# Redesigning a minibinder for an ATP-dependent RNA helicase

The target was an ATP-dependent RNA helicase.

Target sequence: REASMKEHGGPEGMDPDGVIESNWNEIVDNFDDMNLKESLLRGIYAYGFEKPSAIQQRAIIPCIKGYDVIAQAQSGTGKTATFAISILQQLEIEFKETQALVLAPTRELAQQIQKVILALGDYMGATCHACIGGTNVRNEMQKLQAEAPHIVVGTPGRVFDMLNRRYLCKYYSLLVYSFNDFFFSKIL

Starting binder: MSLITIFLDNGQEVTVPADASDEEIEAVFDLGDEVPDAIIGKGLSDETRARLLRLLRRKKERRAQ

Folding the sequences together gives this model.
């Protein structure tokens, strides 16, 4: 008997009467109003953000609430931060298991995403491993097991190889798939 | 039965069925000047997600002309 989410349909059926500032179809124009963890909020301001960008105002809350989100991720750290904040808000820091998987089409984008995640999650103690190839698969397995990162970011081929070899934890609840122009966020 | 909400660059929000035709979705995209900021839904299939991404790329390509 698990408490099921009662939000039905998401569109107009999102439970608007039960939520004051967390309605997923509203623009939230201040990070302080997003009900973020205090340590995450500190990381956001320490990184140099003051006000959420237009896409951040629209997409962060739906990502946190578990909706399927396709949004622009082209250029700039501001667009990457949209799903990075969502991931970090959803982590259970005390559990040393991979809880989020981020797929990026190139090594450069994966590394950029890792850097943003680590910077925003610094005050939280969030950990992130870049799974991008270029090393022996066995050596990478040893790093993953020793680090036990909360978040893995990588290219699809390498990440799927590690999953198939069972070097990554089988269970993670959050999948983000970043393209050159867009990202997709889904809770499993 | 599933719905998606399309957030246009001009601030408009349009909700349509996730299984709306390509033409219907593209007509919504064309209400805005640029590629939509986001598309939000729940329980979208891999096929629907891939289709929406393809339509977004087509909008971007038309815009670049």
């Amino acid at each position: 008997r698990e408490a099921s989410m009662k939000e039905h349909g998401g569109p107009e059926g999102m439970d608007p009467d039960g939520v004051i500032e967390s309605n997923w179809n509203e623009i939230v124009d201040n990070f302080d109003d997003m009900n973020l963890k205090e340590s995450l909020l500190r990381g956001i301001y320490a990184y140099g953000f003051e006000k959420p960008s237009a896409i951040q105002q629209r997409a962060i809350i739906p990502c946190i609430k578990g909706y399927d989100v396709i949004a622009q991720a082209q250029s700039g750290t501001g667009k990457t931060a949209t799903f990075a904040i969502s991931i970090l808000q959803q982590l259970e820091i005390e559990f040393k298991e991979t809880q989020a998987l981020v797929l990026a089409p190139t090594r450069e984008l994966a590394q950029q995403i890792q850097k943003v995640i680590l910077a925003l999650g610094d005050y939280m103690g969030a950990t992130c491993h870049a799974c991008i190839g270029g090393t022996n698969v066995r050596n990478e397995m040893q790093k993953l097991q020793a680090e036990a990162p909360h978040i893995v970011v990588g290219t699809p081929g390498r990440v799927f190889d590690m999953l198939n070899r069972r070097y990554l934890c089988k269970y993670y609840s959050l999948l983000v798939y970043s393209f050159n122009d867009f990202f997709f966020s889904k809770i499993l | 039965m599933s719905l998606i909400t399309i957030f246009l660059d001009n601030g408009q929000e349009v909700t349509v069925p996730a299984d709306a035709s390509d033409e219907e979705i593209e007509a919504v995209f064309d209400l805005g000047d640029e590629v939509p900021d986001a598309i939000i839904g729940k329980g979208l299939s891999d096929e629907t997600r891939a289709r929406l991404l393809r339509l977004l790329r087509r909008k971007k390509e038309r815009r670049a002309q």

All structures and binding effects here were computed, not measured.

## 1. G41Y

The binder's G41 sat in its third strand, making a backbone hydrogen bond with target D68. With G41Y included, the binder was predicted to fall far short of the starting design, which remained the parent sequence. No reliable pose emerged, perhaps because the closely paired strands left no room for a ring.

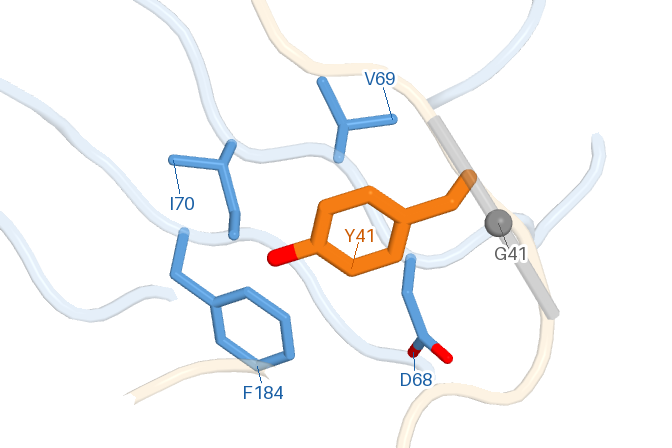
G41Y overlaid on the parent pose near target D68, V69 and I70, with the old side chain gray, the new one orange and target residues blue. Only one of the repeated predictions is pictured each time, with dashes for its possible hydrogen bonds; a bond that most other predictions lack is treated as absent in the text.

## 2. I39F and G41V

Binder I39 and G41 paired backbone to backbone with target I70 and D68, respectively. Under I39F and G41V, predicted affinity dropped sharply. The mutant could not be placed with confidence. Crowding at position 41 would fit again, though either replacement could have been responsible.

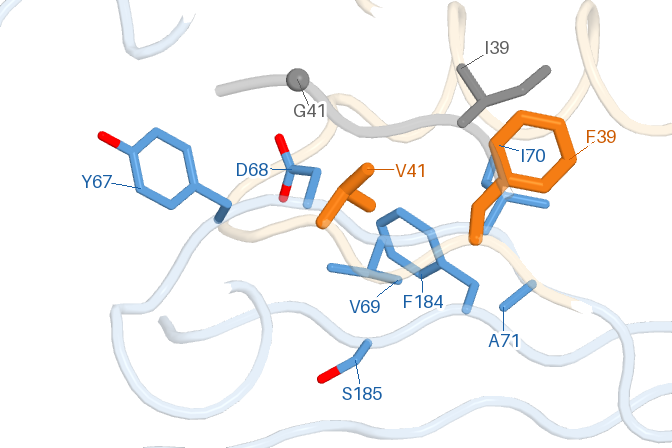
I39F and G41V overlaid on the parent pose beside target D68, V69 and I70.

## 3. L44N

L44, in the loop after that strand, lay against target D68 and hydrogen-bonded to it through the backbone. The computed verdict on L44N was much weaker binding. Its pose was uncertain, suggesting that the loop needed leucine's nonpolar bulk to stay seated.

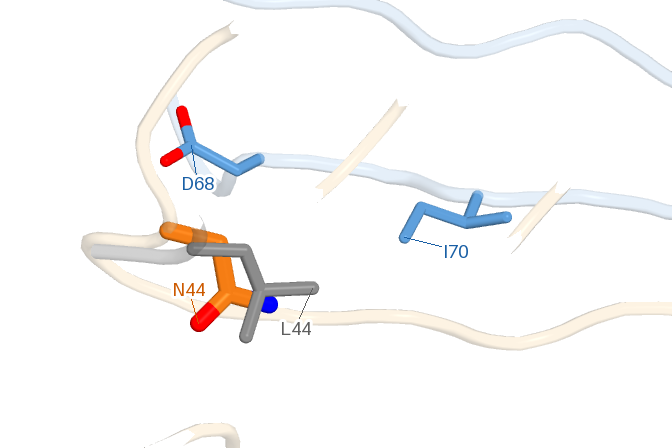
L44N near target D68 and I70.

## 4. L8R

L8, in the binder's first strand, only grazed target R58. The L8R mutant came out as an impaired binder in the prediction. The pose shifted, and the arginine found no lasting partner on the target, so the contacts offered little explanation.

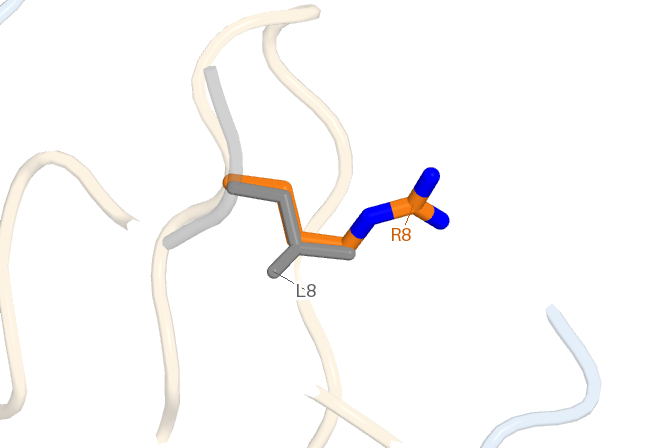
L8R with the old binder overlaid on the new pose and no target residue close enough to show.

## 5. S2N and F7V

Binder S2 lay in a loop with no stable target contact, while F7, in the first strand, rested on target W24 and R58. Together, S2N and F7V probably improved binding, according to the prediction, and the mutant became the parent sequence.

N2 stayed clear of the target, and V7 touched only R58. Elsewhere, binder R49 no longer sat close to the similarly charged target K186. Less repulsion may have helped, but neither replacement was tested alone.

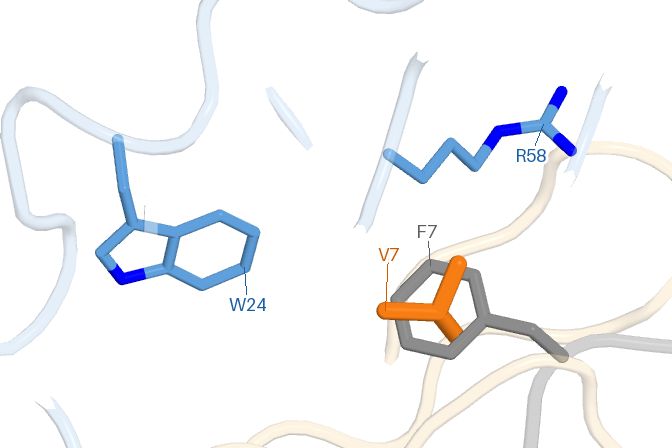
F7V beside target W24 and R58.

## 6. L44H

This mutant returned to the binder's loop leucine, which touched target D68. With L44H in place, predicted binding fell steeply. As with asparagine, no dependable pose was found. Both residues are more polar than leucine and differently shaped, so a fitted hydrophobic side chain seemed important here.

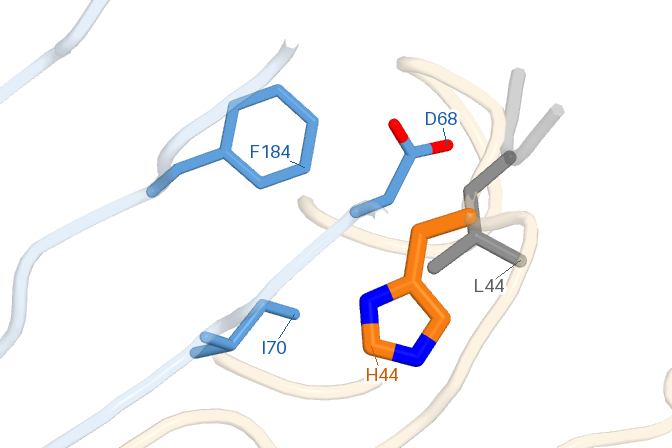
L44H overlaid on the parent pose near target D68, I70 and F184.

## 7. I40T and K42E

Binder I40 reached from the third strand into a patch formed by target W24, P62, Y67 and V69, and the loop residue K42 leaned on target Y67. Carrying I40T and K42E, the binder was expected to trail the parent sequence badly.

It had no convincing pose. Threonine may have underfilled the hydrophobic patch, or glutamate may have been unwelcome near target D68; the pair could not separate these explanations.

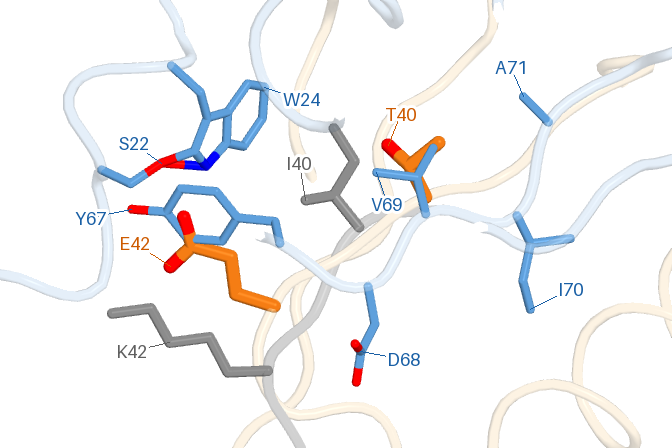
I40T and K42E overlaid on the parent pose near target W24, Y67, D68 and V69.

## 8. I40M

Here binder I40 alone was replaced, in its niche among target W24, P62, Y67 and V69. Under I40M, computed affinity went far down. Methionine still touched P62 and V69 but lost both aromatic partners. Being hydrophobic was apparently not enough: the patch seemed to prefer isoleucine's branched shape, which also suits a strand.

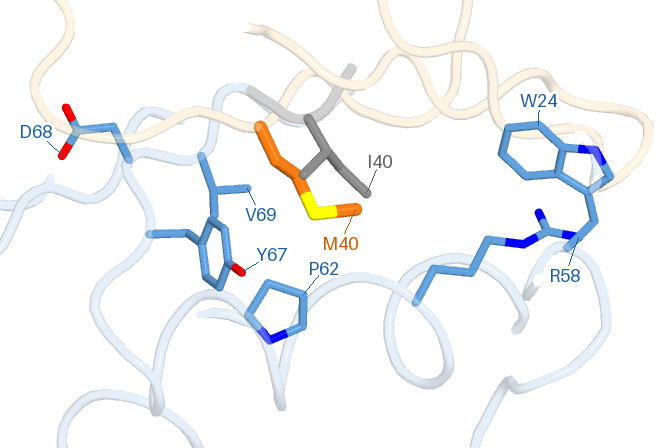
I40M among target W24, P62, Y67 and V69.

## 9. I39A

Binder I39 shared a backbone hydrogen bond with target I70. For I39A, the predicted verdict was severely worsened binding, and the complex could not be modelled confidently. Alanine can make the same backbone bond, so isoleucine's side chain may have been holding the binder's strand in shape.

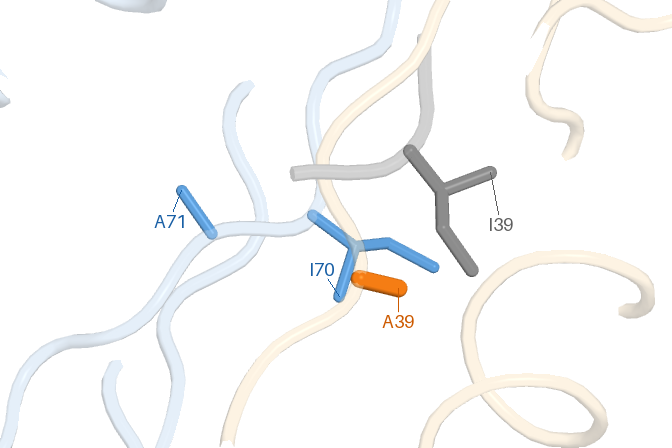
I39A overlaid on the parent pose beside target I70 and A71.

## 10. L3F and P36L

L3, in the binder's first strand, touched target I20, and P36, just before the third strand, made a backbone hydrogen bond to target Q72. The mutant with L3F and P36L was rated a far poorer binder in the prediction. No trustworthy pose came out. Losing proline's rigidity or crowding the I20 contact could each have contributed.

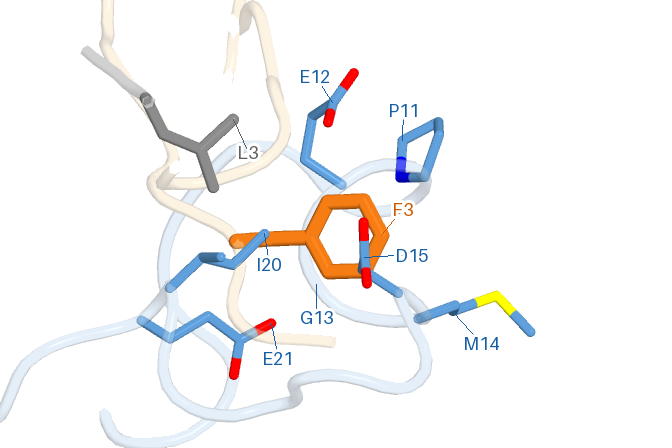
L3F overlaid on the parent pose near target P11, M14 and I20.

## 11. V7Y and V35F

Binder V7 touched target R58, while the loop residue V35 rested on target F182 and hydrogen-bonded to target Q72 through its backbone. V7Y with V35F probably impaired binding, and by a wide predicted margin.

Y7 kept R58, but F35 merely brushed Q72. In the binder's second helix, L53 lost target F182 and K60 stopped resting on target D181. Binder R49 gained a salt bridge to target D68 but also moved up against target K186. The added bulk may have displaced the helix, though neither ring could be singled out.

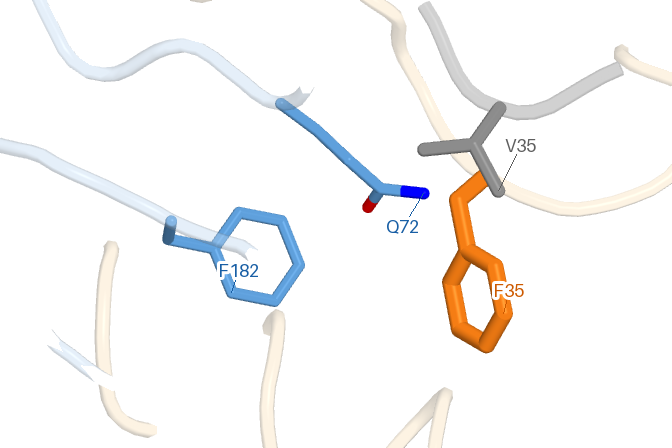
V35F near target Q72 and F182.

## 12. D37L

D37, in the binder's third strand, formed a salt bridge with target R58 and a backbone hydrogen bond with target Q72. With D37L in place, predicted binding rose, making this the new parent sequence.

Leucine kept the backbone bond and settled against target A54 and I55. Binder G11 gained a backbone hydrogen bond to R58, while binder K60 lost its salt bridge with target D181. Covering nonpolar surface on the target helix was likely worth more than the lost charge pairs.

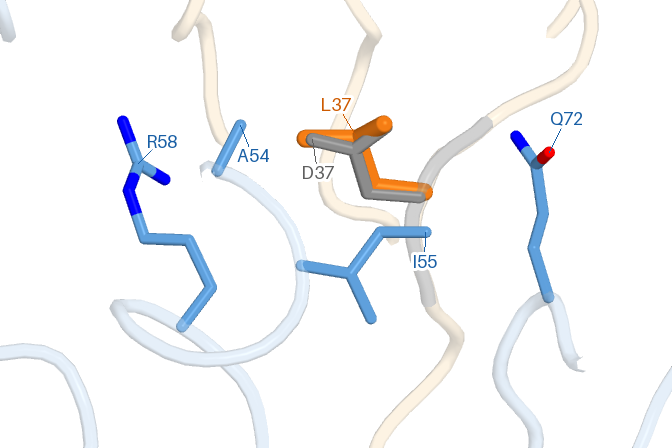
D37L beside target A54, I55, R58 and Q72.

## 13. A38F

The next residue in the binder's strand, A38, sat against target A71. With A38F included, the binder was predicted to underperform the parent sequence.

The ring kept A71 and added target R58, A59 and P62. However, binder V7, G11 and E13 all lost their hold on R58, with E13 now touching target N25. The phenylalanine seemed to win its contacts by disrupting those of its neighbours.

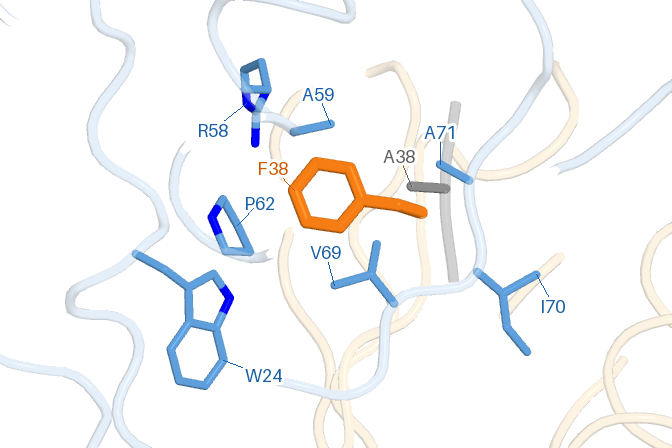
A38F among target R58, A59, P62 and A71.

## 14. E13S

E13, in the binder's second strand, formed a salt bridge with target R58. Under E13S, modelled affinity held roughly steady, and the parent sequence was kept. In a shifted pose, serine hydrogen-bonded to R58 and to the backbone of target W24, plausibly making up for the missing charge.

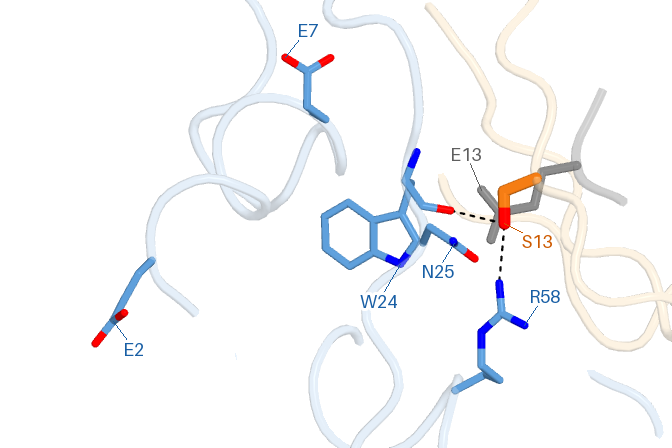
E13S near target W24, N25 and R58.

## 15. R49A

R49, in the binder's second helix, lay on target F184. The computed verdict on R49A was improved binding, and this mutant took over as the parent sequence.

Alanine still touched F184, but the pose shifted. Binder L44 gained a backbone hydrogen bond to target K186, and binder D46 now rested on target Y177 and hydrogen-bonded to it. Removing the long, charged side chain probably let this end of the helix sit closer.

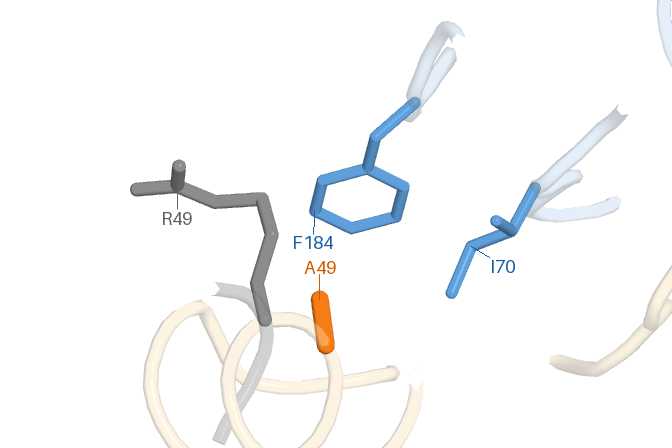
R49A near target I70 and F184.

## 16. L52F

L52, a turn further along that helix, contacted target I70. The L52F mutant was predicted to be an about equivalent binder and was not carried forward. Phenylalanine touched the same residue and added no partners, suggesting that either hydrophobic side chain would serve.

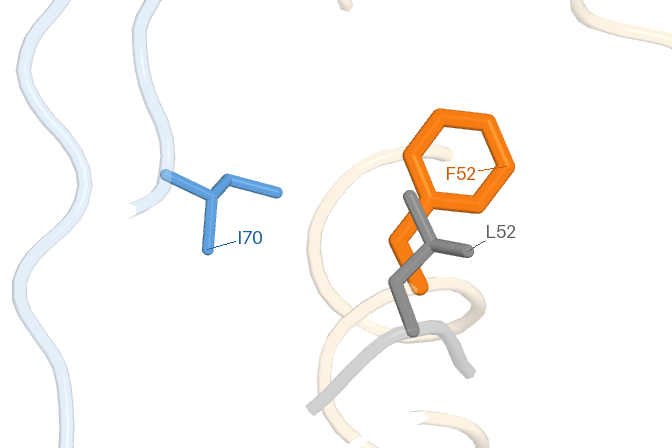
L52F beside target I70.

## 17. T15H

T15, in the binder's second strand, touched target I20. T15H probably made little difference to predicted binding, so threonine stayed. Histidine made no persistent target contact, and binder D46 stopped resting on target Y177. Both contacts appeared dispensable.

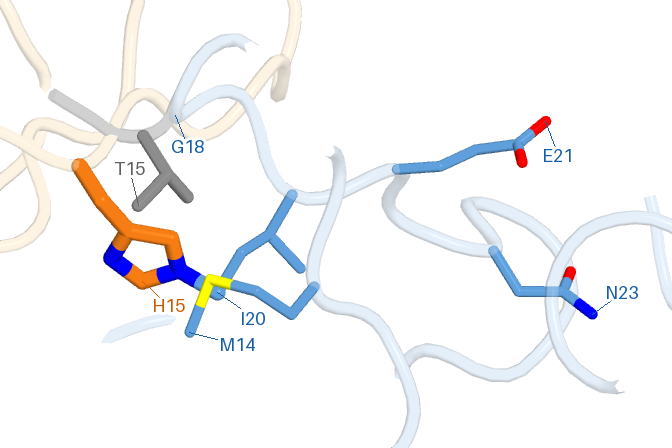
T15H near target M14, I20 and E21.

## What this target wants from a binder

The best design carried S2N, F7V, D37L and R49A. It was predicted to bind far better than the starting design, with a confidently modelled interface.

Final binder: MNLITIVLDNGQEVTVPADASDEEIEAVFDLGDEVPLAIIGKGLSDETAARLLRLLRRKKERRAQ

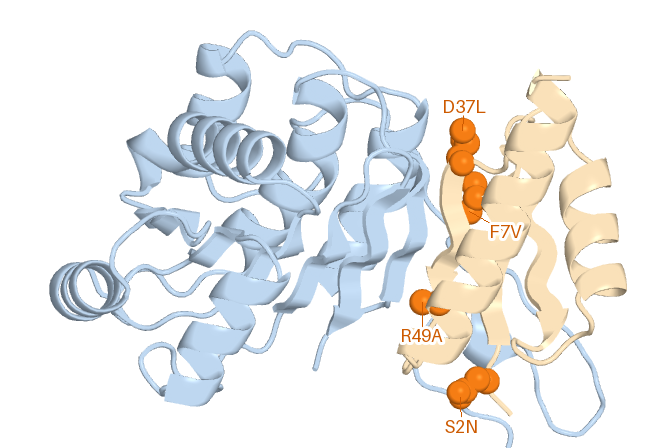
The final complex, with the target pale blue, the binder pale orange and the replaced side chains as orange spheres.

The predictions favored a binder strand, positions 37 to 41, paired with the target strand running from D68 to Q72. Along it, they preferred leucine at 37 against target I55, a small residue at 38, isoleucine at 39, isoleucine at 40 in the target's W24, P62, Y67 and V69 patch, and glycine at 41. The following loop did best with leucine at 44.

On the binder's second helix, the models favored a small side chain at 49 over target F184, and retained hydrophobic residues at 52, 53 and 56 to cover target I70, F179 and F182. Near target R58, either glutamate or serine served at binder position 13.

The replacements to avoid, by these predictions, were rings at binder positions 38 and 41, alanine at 39, methionine at 40, polar residues at 44 and arginine at 8.